# Designing a Nanobody Against Cupin: A Worked Series of Mutations

The target is a bacterial Cupin.

Target, numbered sequentially: MIKRENDMVTEIRERMRGGEGQVIIKHLFKPGEFAGNARLCAHLTLGPGCSIGLHDHQHEEEIFYIIAGEGLLLERPDGPEQVLRSGDAAINQHGSSHSIRNGSDQPLELLALILLTP

Starting nanobody, also numbered sequentially: QVQLVESGGGLVQAGGSLRLSCAASGSDISLYIVGWYRQAPGKQRELVAVILPGGLTSYADSVEGRSTISSDNAKNTVYLQLSSLKPEDTAVYYCNAWVTLGRTRPGKYAYWGQGTQVTVSS

In silico complex, binder last:
Amino acid sequence: MIKRENDMVTEIRERMRGGEGQVIIKHLFKPGEFAGNARLCAHLTLGPGCSIGLHDHQHEEEIFYIIAGEGLLLERPDGPEQVLRSGDAAINQHGSSHSIRNGSDQPLELLALILLTP
Amino acid sequence: QVQLVESGGGLVQAGGSLRLSCAASGSDISLYIVGWYRQAPGKQRELVAVILPGGLTSYADSVEGRSTISSDNAKNTVYLQLSSLKPEDTAVYYCNAWVTLGRTRPGKYAYWGQGTQVTVSS
């Protein structure tokens, strides 16, 4: 199955996971369109100053792949922010937490994939 | 390249209304994701409203129900209508336009206007 960009469903989440601003979510495929145990396969865009707040995953893991721009990843409230650039990837596994923010004046684009684990 | 000029700010009484304009030149604004940001003295710039190509909109909680972002493509202009204004809405308002790299465009940036001051008196 091929999904053309014009057929993808786009939504906007305000203050996603307690973050700042909006996250634009373009679903590449939705549940029911792929057979694997996943609940999210989407292209995310965060404008300047926008973020996904710190949250954890249970019985799932989330992969971020940075397509363009620069993201600041945080894995705990008092931890260091790590810079992710185009081509970098991060995985947050069951029982771990993360956030990502766009601290730049340029858009941040990433692929997000959430895989379900037993 | 797109150039953005904001206008429509000013001094207004609490409970009043303003329409901010973001006039674009050099490119068709309807091809861009356009955001309105605001920055109060000593505070971080925050995203207030966004409009996507095709018209989908979203708003910050602080202005939900009191604002409307819209596009007049014939005038190449994006508007932010603010109503029921509060002193907390006092800020410099900026418009910002960007494109995603994943569609068809080479490495493009957010483009910013110069800002327009909104001052809400009690």

Structures and outcomes alike are computed, not measured: each binding effect is predicted by scoring a modelled interface.

## 1. Lys108Ser

Given Lys108Ser, the model would expect binding that is essentially unaltered, so the starting design remains the incumbent. Position 108 is in CDR3, where the binder's lysine only grazes target Gln106. The serine sits against target Pro107 and hydrogen-bonds to target Glu109. Elsewhere, binder Ser58 and the backbone of Tyr59 gain hydrogen bonds to target Glu14, and Thr100 meets target Thr45. The contacts do not explain why these additions bring no predicted gain.

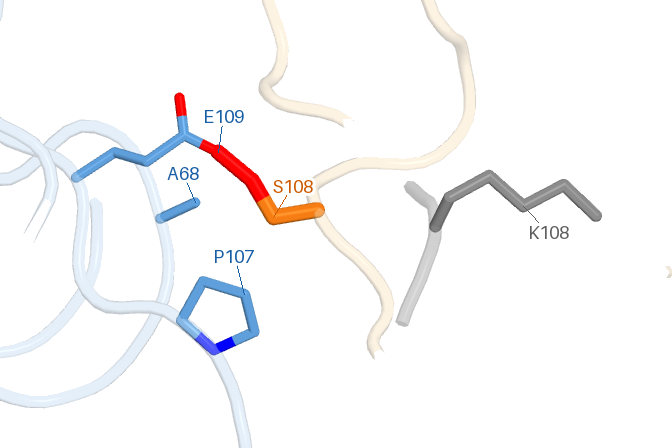
Close-up of Lys108Ser, the old binder laid onto the new pose, with the old side chain gray, the new one orange, and target Ala68, Pro107 and Glu109 blue. Here and below, any dashes link polar atoms that lie close in one sampled model; a bond that most other predictions lack is treated as absent in the text.

## 2. Ile33Leu

As long as Ile33Leu is included, the binder is predicted to underperform the incumbent, which stays in place. Ile33, in CDR1, rests against target Ile24, one nonpolar side chain on another. Leucine is equally nonpolar and the same size, but the model finds no reliable placement for it. Its contacts therefore cannot explain the loss; a sensitivity to side-chain shape is only a guess.

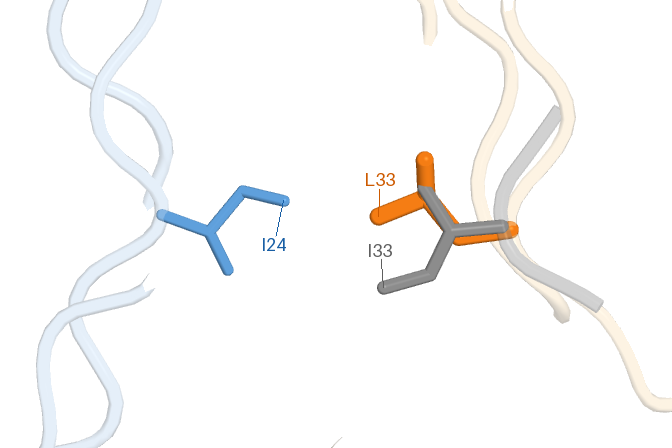
Close-up of Ile33Leu with target Ile24.

## 3. Leu52Ile, Leu101Pro and Arg103His

Carrying Leu52Ile, Leu101Pro and Arg103His, the binder is predicted to bind like the incumbent, which is kept. In CDR2, Leu52 touches target Ile12 and Ile24; isoleucine keeps Ile24 but exchanges Ile12 for Thr10. In CDR3, Leu101 brushes target Glu109, and proline sits more firmly against it. Arg103 has no lasting partner, while histidine makes slight contact with target Glu5. The modest rearrangement is consistent with a level result, though the three effects cannot be separated.

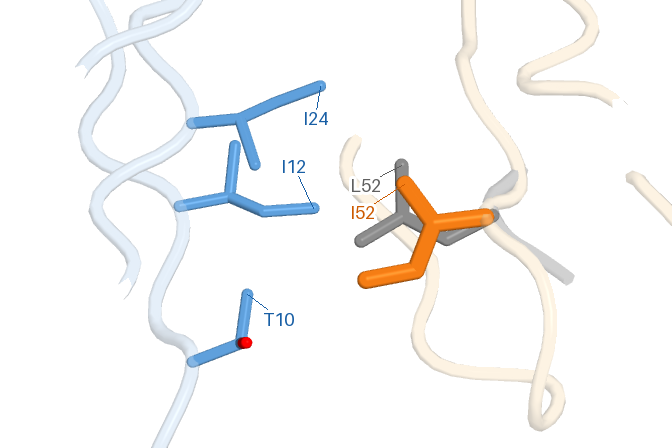
Close-up of Leu52Ile with target Thr10, Ile12 and Ile24.

## 4. Leu52Ile, Val99Thr and Ala110Asp

Given Leu52Ile, Val99Thr and Ala110Asp, the model would expect binding that is diminished, and the incumbent stands. Leu52 again starts on target Ile12 and Ile24. In CDR3, Val99 lightly touches target Glu109, while Ala110 lies on target Gln106 and hydrogen-bonds to it through its backbone. None of the three replacements is placed reliably. Leu52Ile also appears in the level third candidate, so suspicion shifts towards the other two mutations or the combination, without settling on either.

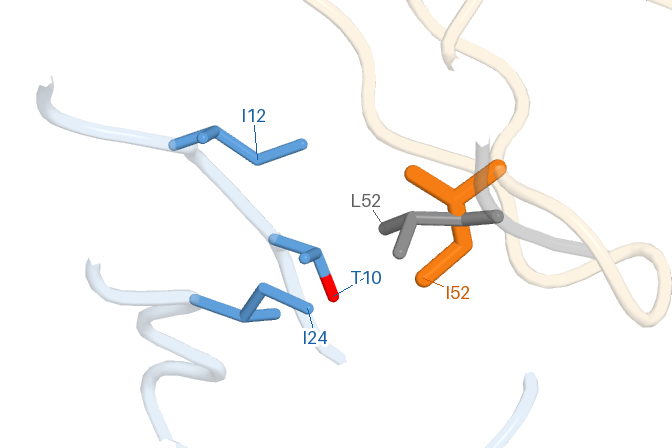
Close-up of Leu52Ile with target Thr10, Ile12 and Ile24.

## 5. Ala110Thr

As long as Ala110Thr is included, the binder is predicted to fall behind the incumbent, which is retained. This mutation tests CDR3 position 110 alone. The alanine contacts target Gln106 and gives it a backbone hydrogen bond; the threonine has no dependable modelled position. Threonine is both larger and more polar than alanine, and either property might be unwelcome here, but the contacts cannot say which.

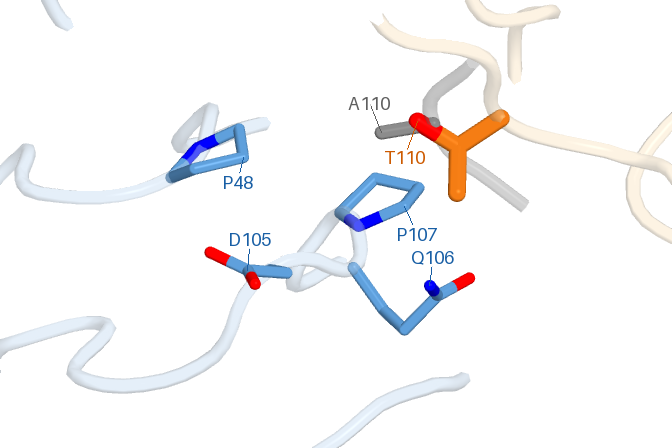
Close-up of Ala110Thr, the variant laid onto the earlier design's pose, with target Pro48, Asp105, Gln106 and Pro107.

## 6. Leu52Thr, Trp98Tyr and Leu101Arg

Carrying Leu52Thr, Trp98Tyr and Leu101Arg, the binder is computed to bind like the incumbent, so nothing is carried forward. Threonine at 52 keeps target Ile12 but loses Ile24. In CDR3, Trp98 lies on target Gly47 and Pro107; tyrosine, also aromatic, keeps both and adds Thr45. Position 101 moves from a light touch on target Glu109 to a contact with target Glu5. One reading is that gains and losses roughly cancel.

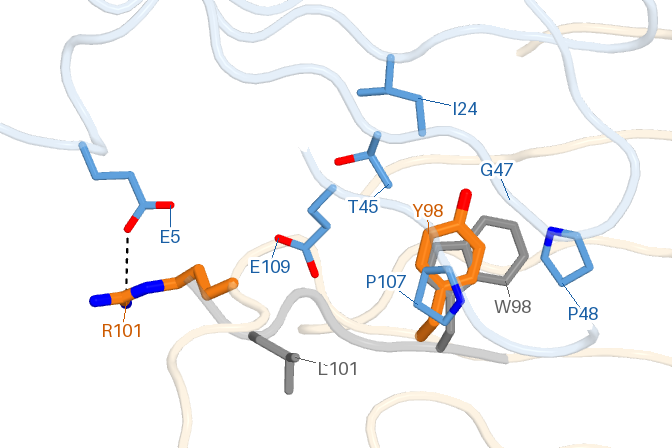
Close-up of Trp98Tyr and Leu101Arg with target Glu5, Ile24, Thr45, Gly47, Pro48, Pro107 and Glu109.

## 7. Leu101Val, Tyr109Arg and Ala110Val

Given Leu101Val, Tyr109Arg and Ala110Val, the model would expect binding that is improved, and this candidate becomes the incumbent. All three positions are in CDR3. Val101 settles against target Glu109 and adds a backbone hydrogen bond to it. Tyr109 only skims target Gln106 and Pro107, whereas arginine forms a salt bridge with Glu109. Val110 gives up the backbone hydrogen bond to Gln106 but touches both Gln106 and Pro107. Elsewhere, Ser58 reaches target Gln22 and Thr100 reaches target His43. The opposite charges of Arg109 and Glu109 offer a plausible reason, but the mutations arrive together.

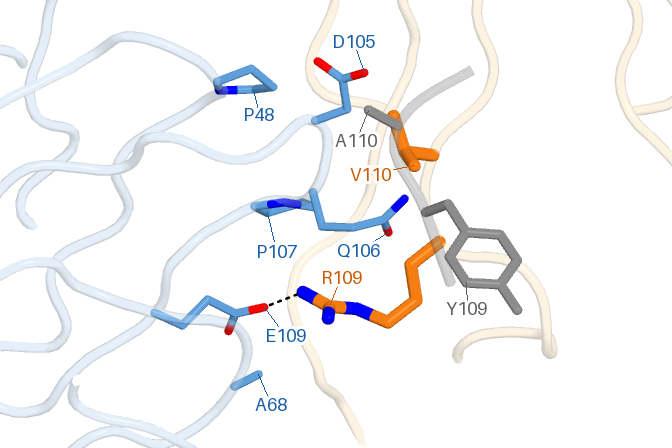
Close-up of Tyr109Arg and Ala110Val with target Pro48, Ala68, Asp105, Gln106, Pro107 and Glu109.

## 8. Leu56Val

As long as Leu56Val is included, the binder is predicted to underperform the incumbent, which is unchanged. Leu56, in CDR2, contacts target Thr10, Glu11 and Ile12. Valine is nonpolar too, but shorter, and the model gives it no trustworthy placement. Lost reach is a reasonable inference, though the new contacts cannot confirm it.

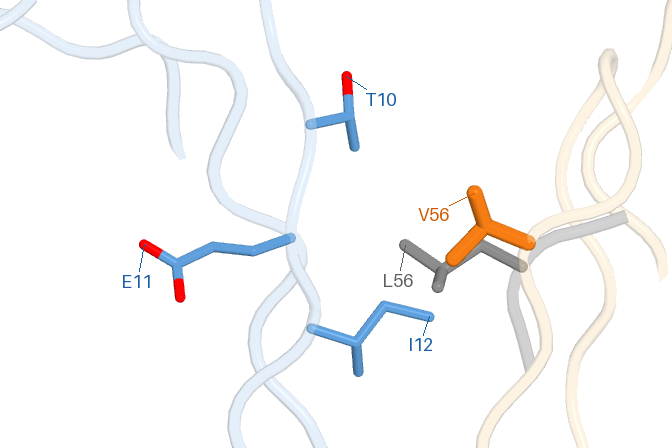
Close-up of Leu56Val with target Thr10, Glu11 and Ile12.

## 9. Thr100Leu

Carrying Thr100Leu, the binder is expected to bind like the incumbent, which holds its place. Thr100, in CDR3, touches target His43 and Glu109. Leucine keeps Glu109 and loses His43. Greater nonpolar bulk brings no predicted advantage, perhaps because the remaining partner is charged.

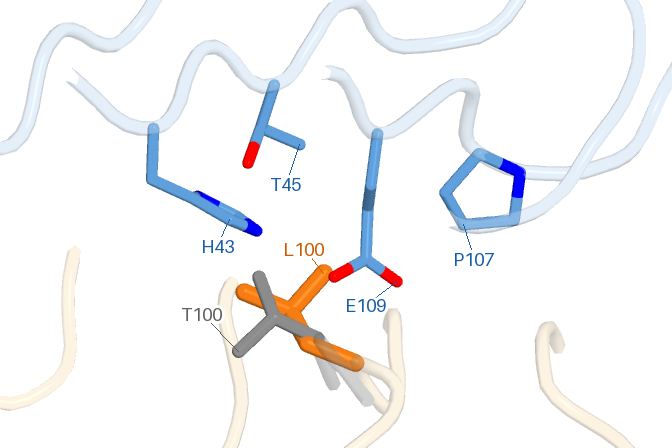
Close-up of Thr100Leu with target His43, Thr45, Pro107 and Glu109.

## 10. Arg109Tyr

Given Arg109Tyr, the model would expect binding that is diminished, so Arg109 stays. This reverses one of the three mutations from the seventh candidate and so isolates it. Arg109 holds a salt bridge with target Glu109; tyrosine, which carries no charge to replace it, keeps no lasting contact. The likely inference is that the charge pairing matters in this CDR3 setting.

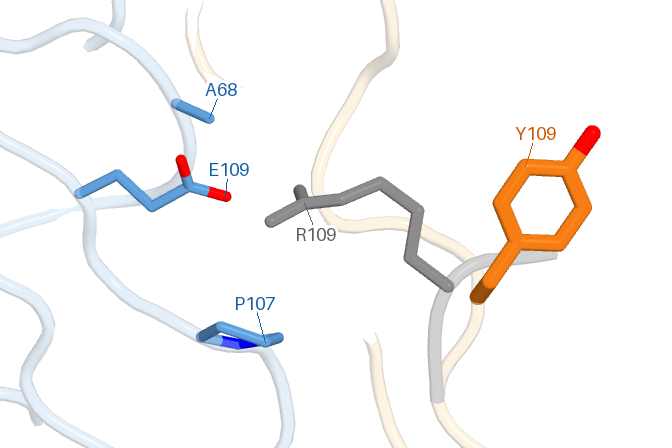
Close-up of Arg109Tyr with target Ala68, Pro107 and Glu109.

## 11. Leu52Phe, Val101His and Arg109Glu

As long as Leu52Phe, Val101His and Arg109Glu are included, the binder is predicted to fall far behind the incumbent, which remains. The old residues supply contacts with target Ile12 and Ile24 from Leu52, a backbone hydrogen bond to target Glu109 from Val101, and a salt bridge to that same glutamate from Arg109. No replacement is confidently positioned. Setting a glutamate where an arginine faced Glu109 probably turns attraction into repulsion, but the other two mutations may share the blame.

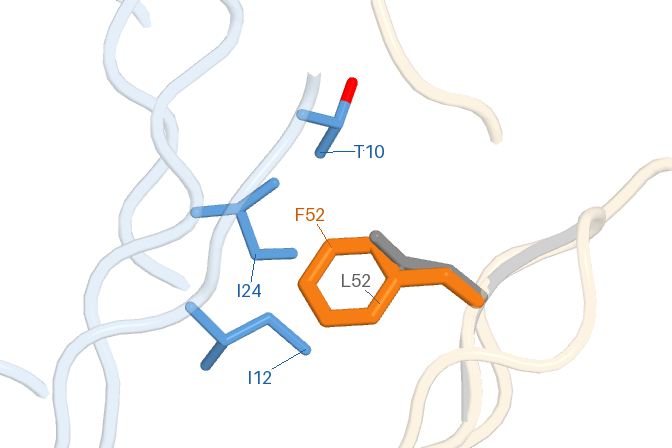
Close-up of Leu52Phe, the variant laid onto the earlier design's pose, with target Thr10, Ile12 and Ile24.

## 12. Ser58Gly

Carrying Ser58Gly, the binder is predicted to bind better than the incumbent and takes its place. Ser58, in CDR2, sits against target Ile12 and Gln22. Glycine, with no side chain beyond a hydrogen, only grazes them. Elsewhere, framework Leu47 gains contact with target Cys50. That one addition does not clearly explain the improvement.

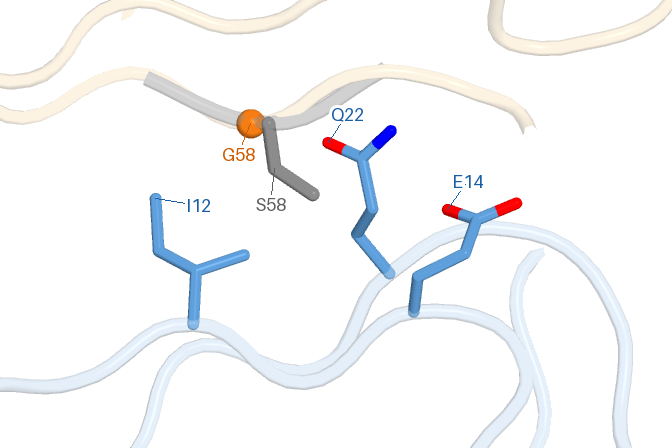
Close-up of Ser58Gly with target Ile12, Glu14 and Gln22.

## 13. Gly102His

Given Gly102His, the model would expect binding that is improved, and the histidine is carried forward. In the incumbent, Gly102 in CDR3 has no lasting target contact. His102 hydrogen-bonds to target Glu5, and neighbouring Arg103 now forms a salt bridge with the same glutamate. Asp61 also gains contact with target Glu14, while Thr100 loses target Thr45. A polar side chain beside an acidic residue is a plausible source of the gain.

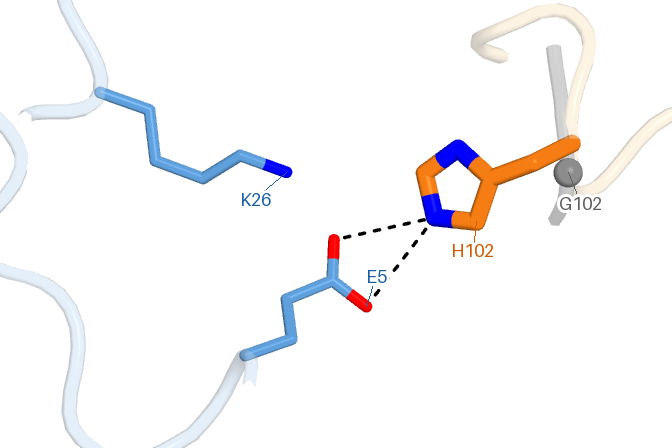
Close-up of Gly102His with target Glu5 and Lys26.

## 14. Val50Thr

As long as Val50Thr is included, the binder is predicted to outbind the incumbent, and it becomes the new one. Val50, in CDR2, lightly touches target Ile12 and Gln22. Threonine is similar in size but can hydrogen-bond, and it does so with Gln22. That match to a polar partner may outweigh what Asp61 loses: its contact with target Glu14 and its salt bridge with target Arg15.

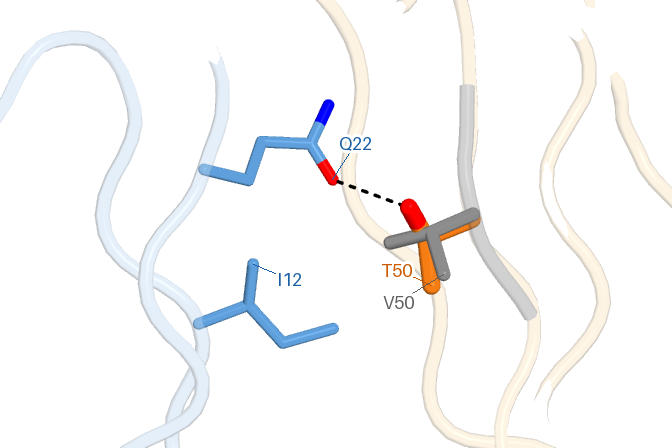
Close-up of Val50Thr with target Ile12 and Gln22.

## 15. Tyr59Phe, Asn96Met and Thr100Asp

Carrying Tyr59Phe, Asn96Met and Thr100Asp, the binder is computed to bind better than the incumbent and replaces it. In CDR2, Phe59 makes the same faint contacts with target Glu14 and Gln22 as Tyr59. In CDR3, Asn96 grazes target Pro48, whereas the nonpolar methionine sits against both Pro48 and Pro107. Asp100 keeps contact with target Glu109 and forms a salt bridge with target Lys26, despite lying near the like charges of Glu5 and Glu109. The new contacts at 96 and 100 are plausible contributors, but no single mutation can be credited.

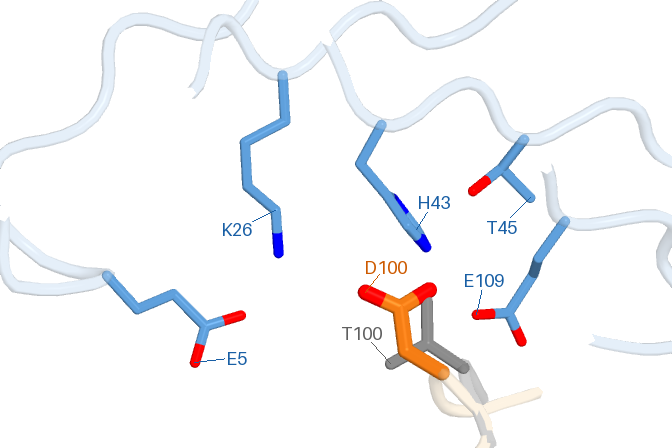
Close-up of Thr100Asp with target Glu5, Lys26, His43, Thr45 and Glu109.

## 16. Thr50Val, Arg109Tyr and Val110Ala

Given Thr50Val, Arg109Tyr and Val110Ala, the model would expect binding that is greatly diminished, and the incumbent is kept. Thr50 loses its hydrogen bond to target Gln22. Arg109 has a salt bridge with target Glu109, a hydrogen bond to the backbone of target Pro107 and contact with Pro107; tyrosine retains only the last. Position 110 touches Pro107 before and after. The lost polar and charged contacts fit the large drop, though their shares are unknown.

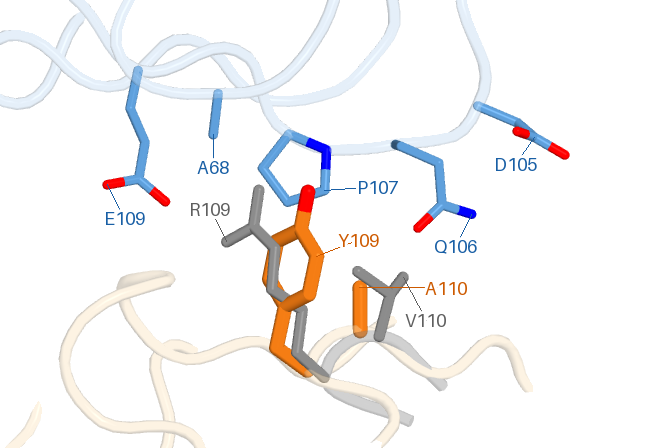
Close-up of Arg109Tyr and Val110Ala with target Ala68, Asp105, Gln106, Pro107 and Glu109.

## 17. Gly58Lys, Phe59Leu and Arg109Tyr

As long as Gly58Lys, Phe59Leu and Arg109Tyr are included, the binder is predicted to underperform the incumbent, which remains. Lys58 keeps the backbone hydrogen bond to target Gln22 and adds contact with target Ile12 and Gln22. Leu59 grazes target Glu14 and Gln22 just as Phe59 does, and Asp61 gains contact with Glu14. Tyr109, however, holds no lasting partner. Losing the arginine's charge is the likeliest reason, given the tenth candidate, but the group does not prove it.

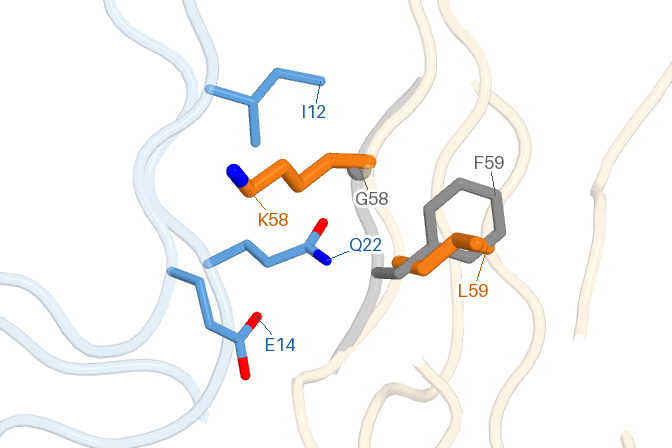
Close-up of Gly58Lys and Phe59Leu with target Ile12, Glu14 and Gln22.

## 18. Leu52Thr, Asp100Leu and Arg103Thr

Carrying Leu52Thr, Asp100Leu and Arg103Thr, the binder is predicted to bind far worse than the incumbent, which is not replaced. Thr52 drops target Ile24 and only skims Ile12. Leu100 loses the salt bridge with target Lys26, and Thr103 loses the one with target Glu5. Met96 also loses target Pro107. Removing two charge pairings plausibly accounts for much of the fall, though the mutations are not tested separately.

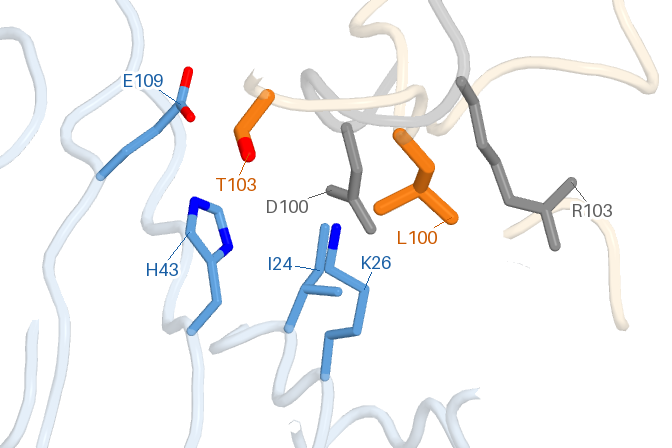
Close-up of Asp100Leu and Arg103Thr, the old binder laid onto the new pose, with target Ile24, Lys26, His43 and Glu109.

## The final design

The overall best is the fifteenth candidate, predicted to bind far better than the starting design.

Final nanobody: QVQLVESGGGLVQAGGSLRLSCAASGSDISLYIVGWYRQAPGKQRELVATILPGGLTGFADSVEGRSTISSDNAKNTVYLQLSSLKPEDTAVYYCMAWVDVHRTRPGKRVYWGQGTQVTVSS

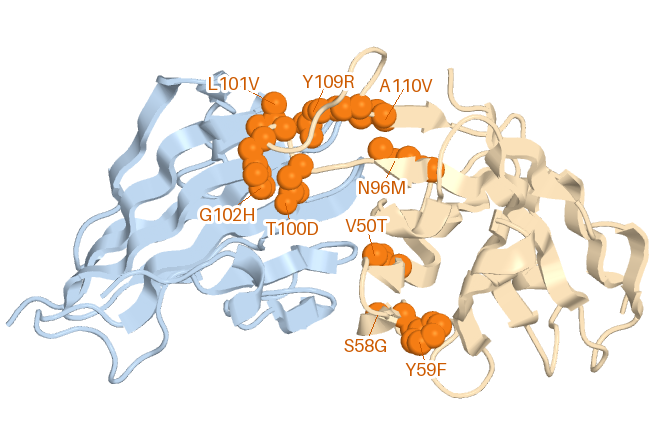
The whole final complex, target pale blue and binder pale orange, with the side chains that differ from the start as orange spheres.

## What this target wants from a binder

The predictions favor a nonpolar patch from CDR1 and CDR2 against target Thr10, Ile12 and Ile24. Ile33 and Leu56 look exacting, since even close relatives score worse. Leu52 is more forgiving: isoleucine and threonine each appear in a level group, though also in poorer ones, and phenylalanine appears only in a far worse one. Beside this patch, threonine at 50 suits target Gln22, and glycine at 58 is favored over serine for reasons the contacts leave open.

In CDR3, the predictions favor charge and polarity matched to the target. Arg109 opposite target Glu109 has the best support: reverting it alone hurts, and every group that removes it does worse. His102, tested alone, suits target Glu5. Arg103 with Glu5 and Asp100 with Lys26 look useful, but the evidence comes from grouped mutations. An aromatic residue at 98 and nonpolar ones at 96 and 110 fit the surface around target Pro48 and Pro107, with similar uncertainty about their separate effects.

What to avoid, on these predictions, is shortening Leu56, placing threonine at 110, or giving up the positive charge at 109. Acidic residues near target Glu5 and Glu109 call for caution, unless, like Asp100, they also find a basic partner.